# Refining a minibinder against a Cu-Zn superoxide dismutase

The starting design is a three-helix minibinder of 66 residues, lying mostly across loops of a Cu-Zn superoxide dismutase from an unclassified Paenibacillus. Every structure and outcome here comes from computation, not measurement.

Target: MTTTRKLFLCLCLGWTCMGGFDFCVSAQALGNSNQKLALEIPLQNTTGSIIGRAHLSQTAEGVKIRVQAAGLSPGLHGIHFHEKGSCVGPDFTSAGAHFNPFGKQHGLANPLGYHSGDLPNLVVNSEGQANMEMVSKAITLQRDQPGSLIRPEGLSLIIHEQEDDLRTDPTGNSGNRVACGVVK

Starting design: MTEEERKRLARRLSRLYFRLRRAGADLSDVRVVQQALWDLGQDDPEVLDWWREHVEEDYAESQAAR

Predicted complex (target, then binder):
């Protein structure tokens, strides 16, 4: 039932016919060819050393983000997508502000929130290690949408030194940027 | 769960989260509560919007419970 229909999609060569008929198979093929399903982001600290990675994957529930990192202070750390794909240490100001295509304020717990780039706090254990999975429905790996992480200029994923209070605009009082990875 | 049950759960999780953070609770407990609240808010936009109208009350109550 499923695999045979995928073959027939590949054999439909008439672009105008496919567009005019709006078959689910044609739309799915175009969506798949223009969509990133997963990507891996190396995370560097303020001196440029790689301290971990983030694995992003598109799911039906949103973008799943798995963060694995070491060399961080124990505790909660704010972690956010930022609007520019530039990780110039040591302060990472090159990454710009939080990714905010819908013009919201910072914080899940803010009545006027939240930024598309906002995430739950990253939990770092007593050994300075993080291994955490998050899902955001405010972003997508599908192109050509305001919440898309797939942009020509790129975006960045930034880990902050301090806990995000989940309320205070514009950054949740999360402090300095201590790790950065380019989302491309 | 019903929408009303999810709203009630969001209020309980919110109050618990703020109390745990204020008390300096074990990070493993904080992680579980944060994840549950985040997932609930992501799964139901109407519950999220309703909860956010009440979050300042939850925060204030967590401070007073000291």
């Amino acid at each position: 039932m499923t695999t045979t229909r995928k073959l027939f999609l590949c054999l439909c060569l008439g672009w105008t016919c496919m567009g005019g008929f709006d078959f689910c198979v044609s739309a799915q093929a175009l969506g798949n060819s223009n969509q990133k399903l997963a990507l891996e982001i190396p995370l560097q600290n303020t001196t440029g050393s790689i301290i971990g990675r983030a694995h992003l994957s598109q799911t039906a529930e949103g973008v799943k983000i798995r963060v694995q990192a070491a060399g961080l202070s124990p505790g909660l750390h704010g972690i956010h997508f930022h609007e520019k794909g530039s990780c110039v240490g040591p302060d990472f100001t090159s990454a710009g502000a939080h990714f905010n295509p819908f013009g919201k304020q910072h914080g899940l717990a803010n009545p006027l929130g939240y930024h598309s780039g906002d995430l739950p706090n990253l939990v770092v254990n007593s050994e300075g290690q993080a291994n955490m999975e998050m899902v955001s429905k405010a972003i997508t790996l599908q192109r050509d949408q305001p919440g898309s992480l797939i942009r020509p200029e790129g975006l960045s994923l930034i880990i902050h030194e301090q806990e995000d209070d989940l309320r205070t605009d514009p950054t949740g009082n999360s402090g300095n940027r201590v790790a950065c990875g380019v989302v491309k | 769960m019903t929408e009303e049950e999810r709203k009630r759960l969001a209020r309980r999780l919110s109050r618990l989260y703020f109390r745990l953070r204020r008390a300096g609770a074990d990070l493993s407990d904080v992680r579980v509560v944060q994840q549950a609240l985040w997932d609930l808010g992501q799964d139901d936009p109407e519950v999220l919007d309703w909860w956010r109208e009440h979050v300042e009350e939850d925060y204030a109550e967590s401070q007073a419970a000291r």

The binder's first helix reaches target Leu76, Glu163 and Leu166. Its second runs from target Val123 over Pro120 to Lys137, and its third covers target Leu108 to Pro111 and Arg167. Each design applies swaps to the parent sequence, meaning the best so far.

## Design 1

The swaps are Tyr17 to Leu, Gln35 to His and Tyr59 to Ile. The tyrosines rest on target Leu166 and Arg167 respectively, while Gln35 grazes target Met132 and Glu133.

By the model, this design is less likely to bind. No reliable pose emerges, so the contacts cannot assign blame.

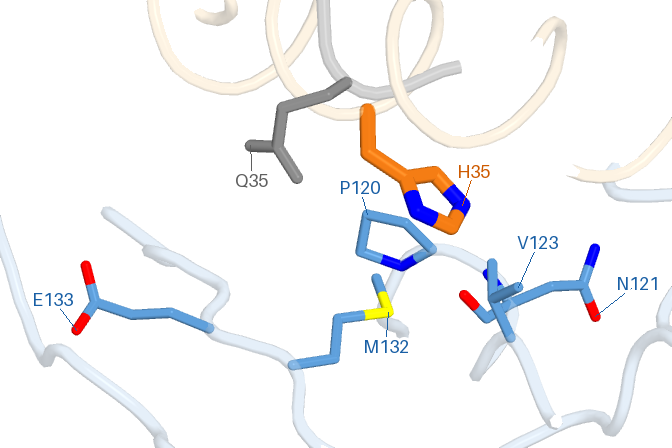
Gln35 to His near target Met132 and Glu133, with the old side chain gray, the new one orange and target residues blue. These views use one predicted model apiece and draw its polar contacts as dashes; only those that persist from model to model count as bonds in the text.

## Design 2

Tyr17 to Leu returns, with Val30 to Leu and Arg31 to Gln. The old residues meet target Leu166, Leu76 (faintly) and Val123, respectively.

Predicted binding becomes less likely, and the binder's placement is uncertain. Both designs so far remove the Tyr17 ring, making it a suspect.

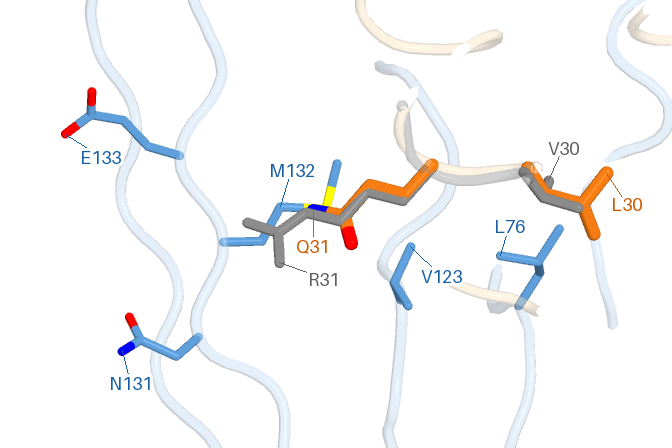
Arg31 to Gln and Val30 to Leu near target Leu76 and Val123.

## Design 3

This design combines Arg6 to Lys, which has no lasting target contact, with Arg31 to Glu, where arginine lies against target Val123.

The model rates it more likely to bind, and it becomes the parent sequence. Glu31 keeps target Val123 and adds Met132, while binder Gln42 gains target Ser136. Lys6 stays clear. A better fit at position 31 is plausible, though neither swap is tested alone.

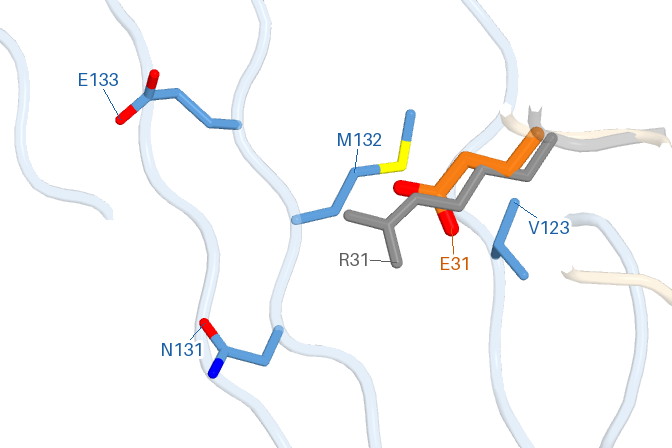
Arg31 to Glu beside target Val123 and Met132.

## Design 4

The only swap is Gln35 to Leu. In the parent sequence, this glutamine hydrogen-bonds to the backbone of target Glu133.

Binding is far less likely, by the model, and no dependable pose remains. Leucine's side chain cannot hydrogen-bond, so the exposed strand backbone probably loses a partner. Histidine's appearance in Design 1 suggests that polarity alone may not suffice.

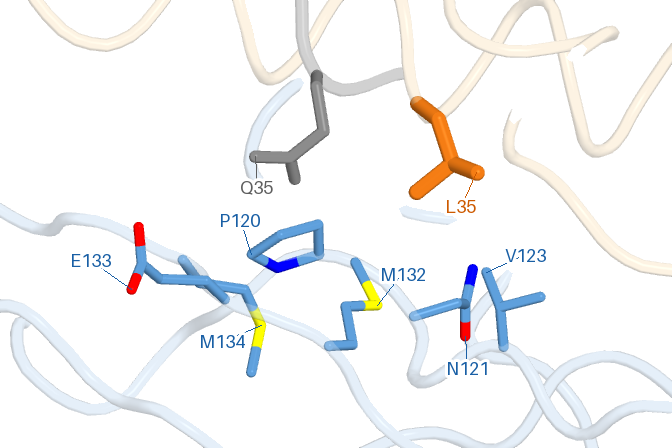
Gln35 to Leu near target Met132, Glu133 and Met134.

## Design 5

Next come Gln42 to Glu and Arg52 to Met. Gln42 hydrogen-bonds to the target backbone at Val135 and Lys137, and Arg52 does so at Asn110 and Gly113.

The pair is predicted to be much less likely to bind, and cannot be placed reliably. Both swaps remove side-chain hydrogen-bond donors, which may leave backbone carbonyls unpartnered.

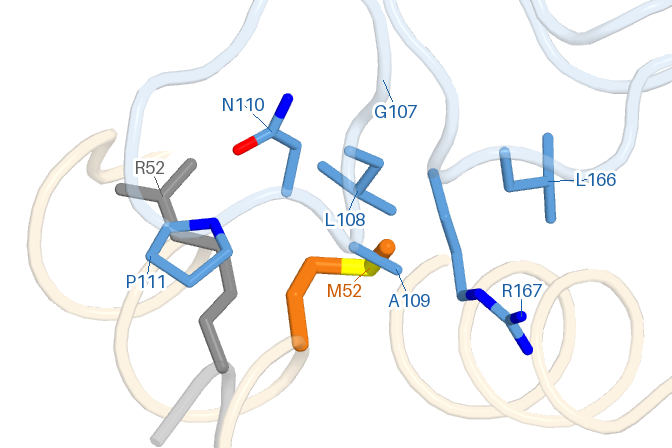
Arg52 to Met, laid onto the earlier design's pose, near target Ala109, Asn110 and Pro111.

## Design 6

Leu20 to Met, Arg22 to Lys and Gly41 to Asp all change residues without persistent target contacts.

The result is more likely to bind in the model, so all three carry forward. Only Asp41 reaches the target, hydrogen-bonding to Tyr114. Binder Trp38 gains target Tyr114, Val135 and Ser136, while binder Gln42 loosens its contacts along Val135 to Lys137. A carboxylate suits a tyrosine hydroxyl, making Asp41 the likeliest contributor, though it is not isolated.

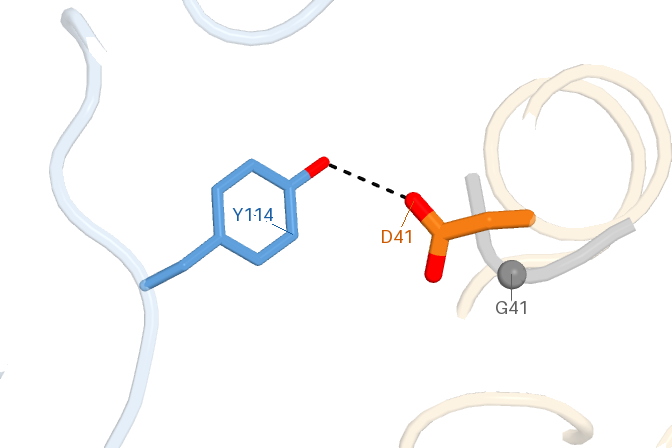
Gly41 to Asp beside target Tyr114.

## Design 7

Here the swaps are Gln34 to Tyr, Glu53 to Ile and Tyr59 to Ile. Gln34 lies on target Pro120 and Asn121, hydrogen-bonding to the latter's backbone. Glu53 brushes target Pro111, and Tyr59 covers target Arg167.

The modelled likelihood of binding falls sharply. Tyr34 touches target Leu108, Pro120 and Leu166 but abandons Asn121. Ile53 has no stable contact, and Ile59 keeps target Arg167. Added packing may be a poor trade for the hydrogen bond.

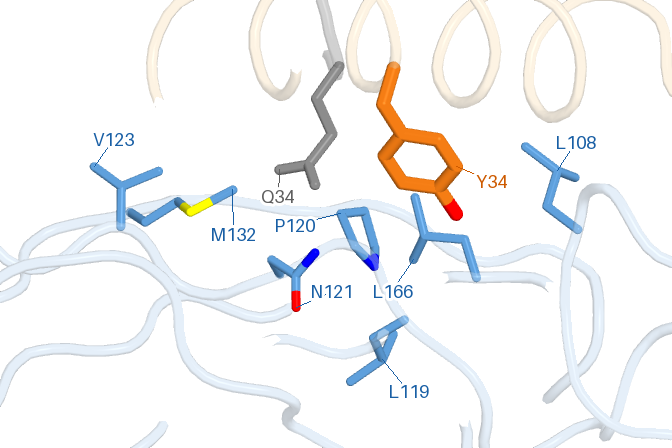
Gln34 to Tyr among target Leu108, Pro120, Asn121 and Leu166.

## Design 8

This design makes Phe18 to Trp, Glu31 to Leu and Trp38 to Arg. Phe18 skims target Ala109, Asp165 and Arg167, and Glu31 meets target Val123. Trp38 nestles among target Leu108, Tyr114, Pro120 and Ser136, hydrogen-bonding to the Val135 backbone.

It is far less likely to bind, by the model, with no trustworthy pose. A flexible, charged arginine probably replaces the broad indole ring poorly, though the other swaps may contribute.

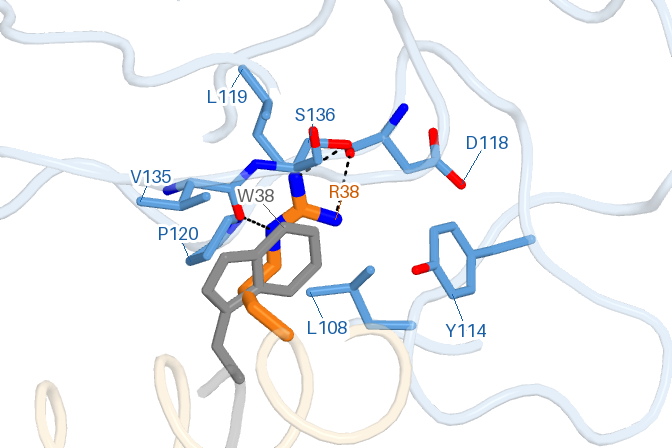
Trp38 to Arg among target Leu108, Tyr114, Pro120 and Val135.

## Design 9

Tyr17 to His, Gln34 to Arg and Gln42 to His each alter a hydrogen-bonding residue. The first two bond to target Asn121, and the third to target Tyr114 and Lys137.

The model finds binding much less likely and settles on no clear pose. All the replacements are polar, so side-chain reach and geometry presumably matter too.

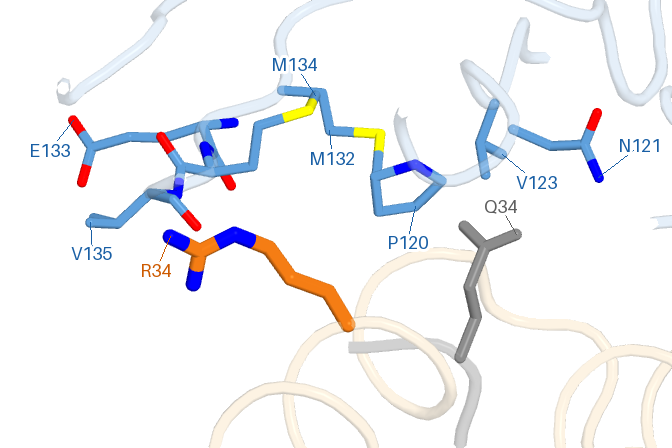
Gln34 to Arg, laid onto the earlier design's pose, near target Pro120 and Asn121.

## Design 10

The swaps are Arg21 to Lys, Glu53 to Met and Glu56 to Gln. Arg21 leans on target Leu76 and forms a salt bridge with Glu163. Glu53 grazes target Pro111, and Glu56 pairs with target Arg167.

Despite the similar side chains, this design is predicted to be far less likely to bind. Lys21 keeps its salt bridge but loses target Leu76, and Met53 stays clear. Gln56 touches target Pro111 and holds Arg167 by a hydrogen bond instead. Lost packing and lost charge pairing could both matter.

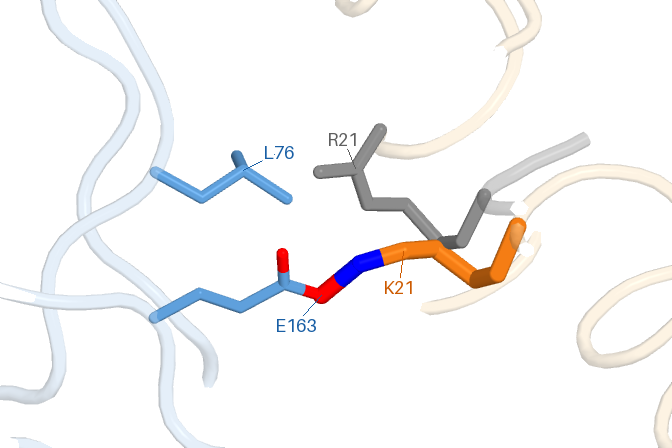
Arg21 to Lys beside target Leu76 and Glu163.

## Design 11

Arg8 to Ala changes a first-helix residue with no regular target contact.

By the model, the design is more likely to bind, and it becomes the parent sequence. Ala8 is also out of contact. Binder Gln42 gains target Ser136 and binder Glu56 gains Pro111, while binder Trp38 packs less on Val135. These shifts do not clearly explain the gain, which may involve alanine's helix preference or the removed charge.

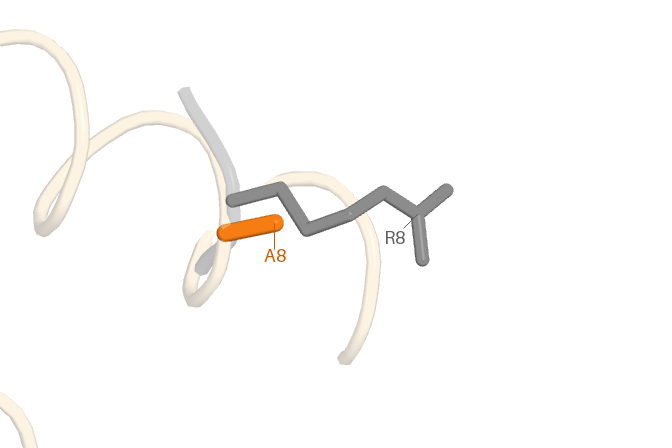
Arg8 to Ala, with no target residue close enough to draw.

## Design 12

Leu16 to Ala, Tyr59 to Phe and Ala60 to Glu arrive together. Only Tyr59 consistently touches the target, at Arg167.

Binding becomes more likely in the prediction, and all three are kept. Phe59 still covers target Arg167, so the hydroxyl seems dispensable, while Ala16 and Glu60 stay clear. Binder Val30 gains target Leu76, but some packing on target Ala109, Pro111 and Ser136 fades. The contacts offer no clear cause.

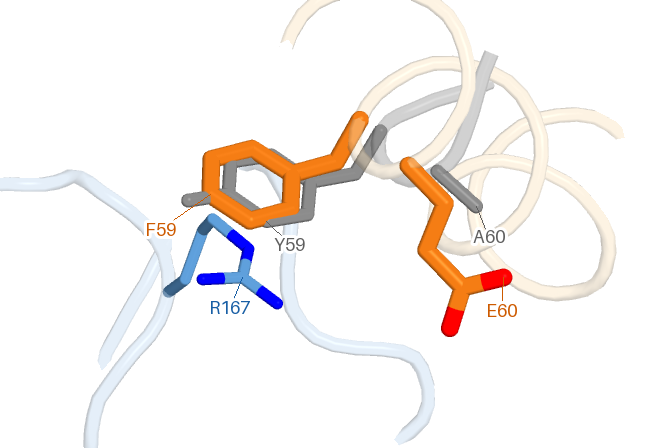
Tyr59 to Phe and Ala60 to Glu near target Arg167.

## Design 13

This design pairs Val30 to Tyr with Gln34 to Phe. Val30 touches target Leu76, and Gln34 hydrogen-bonds to both the backbone and side chain of target Asn121.

The model judges it much less likely to bind. Tyr30 adds a hydrogen bond to target Glu163, and Phe34 meets target Leu108, Pro120 and Leu166. However, target Asn121 loses its bonds to binder positions 17 and 34, and binder Arg21 loses packing. As in Design 7, a ring at position 34 seems to leave Asn121 poorly served.

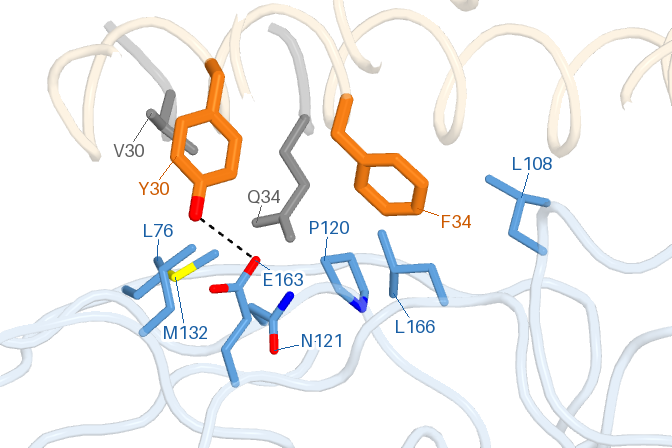
Gln34 to Phe and Val30 to Tyr near target Leu76, Pro120, Asn121 and Glu163.

## Design 14

Glu31 to Met and Trp38 to His accompany the reversal Phe59 to Tyr. Glu31 meets target Val123, Trp38 spans target Leu108, Tyr114, Leu119, Pro120 and Ser136, and Phe59 covers target Arg167.

This combination is far less likely to bind, by the model. Met31 adds target Met132, and Tyr59 keeps Arg167. His38 preserves tryptophan's hydrogen bond to the target Val135 backbone but packs only against Pro120, so its smaller ring probably underfills the site.

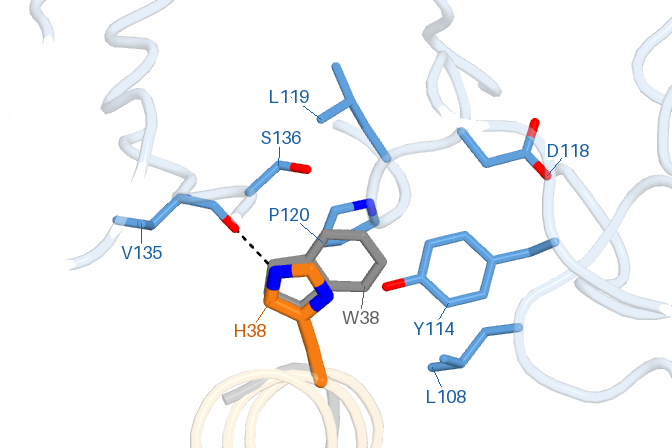
Trp38 to His among target Leu108, Tyr114, Pro120 and Val135.

## Design 15

The swaps are all aromatic: Tyr17 to Phe, Phe18 to Tyr and Trp38 to Phe. Tyr17 hydrogen-bonds to target Asn121, Phe18 rests on target Arg167, and Trp38 bonds to the target Val135 backbone.

The computed likelihood of binding drops steeply. Tyr18 gains a hydrogen bond to the target Asp165 backbone. Phe17 and Phe38 still pack but lose their hydrogen bonds, and binder Asp41 loses its bond to target Tyr114. Together with Design 14, this suggests position 38 needs both bulk and a donor.

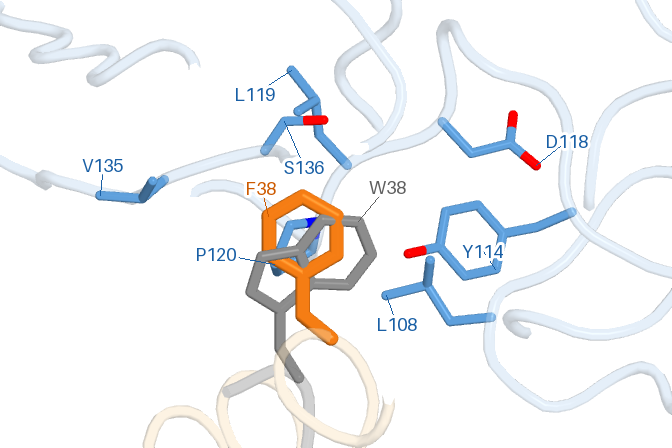
Trp38 to Phe among target Leu108, Tyr114, Pro120 and Val135.

## Design 16

This design makes Leu27 to Met, Arg52 to Ser and Glu56 to Gln. Leu27 sits on target Gly75 and Leu76. Arg52 hydrogen-bonds to the target Leu108 backbone and lies along Asn110 and Tyr114, while Glu56 forms a salt bridge with target Arg167.

It is much less likely to bind, the model predicts. Met27 keeps leucine's contacts, but Ser52 reaches only target Pro111, and Gln56 trades the salt bridge for a hydrogen bond. Losing arginine's long donor side chain and glutamate's charge could each contribute.

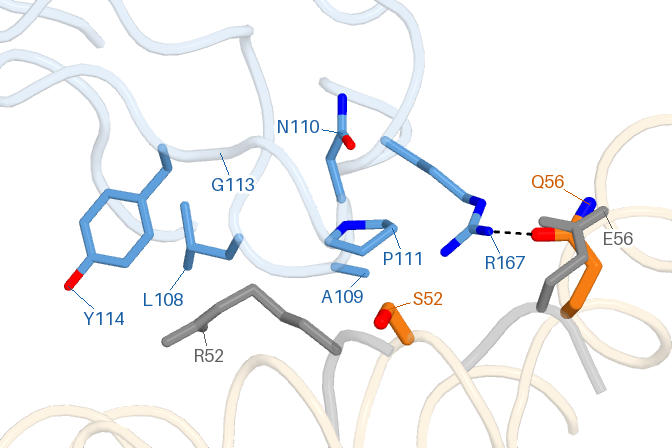
Arg52 to Ser and Glu56 to Gln near target Leu108, Asn110, Pro111 and Arg167.

## What this target wants from a binder

The best sequence is Design 12, which includes the swaps from Designs 3, 6 and 11. By the model, it is far more likely to bind than the start, and its interface is predicted with confidence.

Final design: MTEEEKKALARRLSRAYFRMRKAGADLSDVEVVQQALWDLDQDDPEVLDWWREHVEEDFEESQAAR

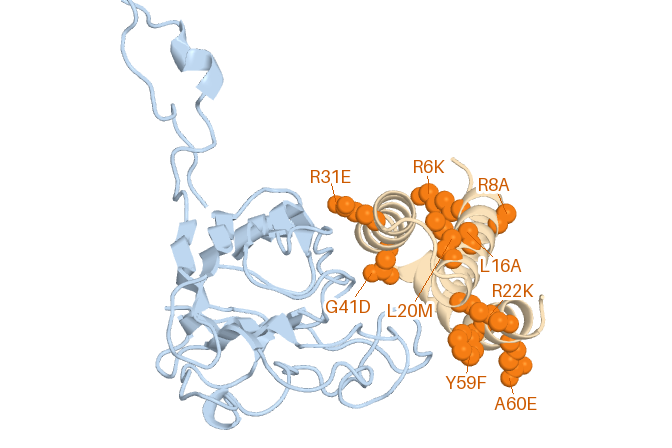
The final complex, with the target pale blue, the binder pale orange and side chains that differ from the start as orange spheres.

The predictions favor side chains that both pack and hydrogen-bond. Binder Trp38 fills the site around target Leu108, Tyr114 and Pro120 while bonding to the Val135 backbone. Binder Tyr17 and Gln34 hold target Asn121, and binder Asp41 and Gln42 hold target Tyr114. Binder Arg52 reaches the backbone of the target's Leu108 loop.

Around this center, they favor salt bridges from binder Arg21 to target Glu163 and from binder Glu56 to target Arg167. Nonpolar binder residues complete the interface: Leu27 and Val30 on target Leu76, Trp51 and Val55 on target Ala109, and Phe18 and Phe59 on target Arg167. Binder Glu31 sits on target Val123.

The predictions argue against leucine at binder position 35, rings at 34, neutralizing Glu56, and replacing Tyr17, Trp38 or Arg52. Of these, only Gln35 to Leu is tested alone, so the others are inferences from combined swaps.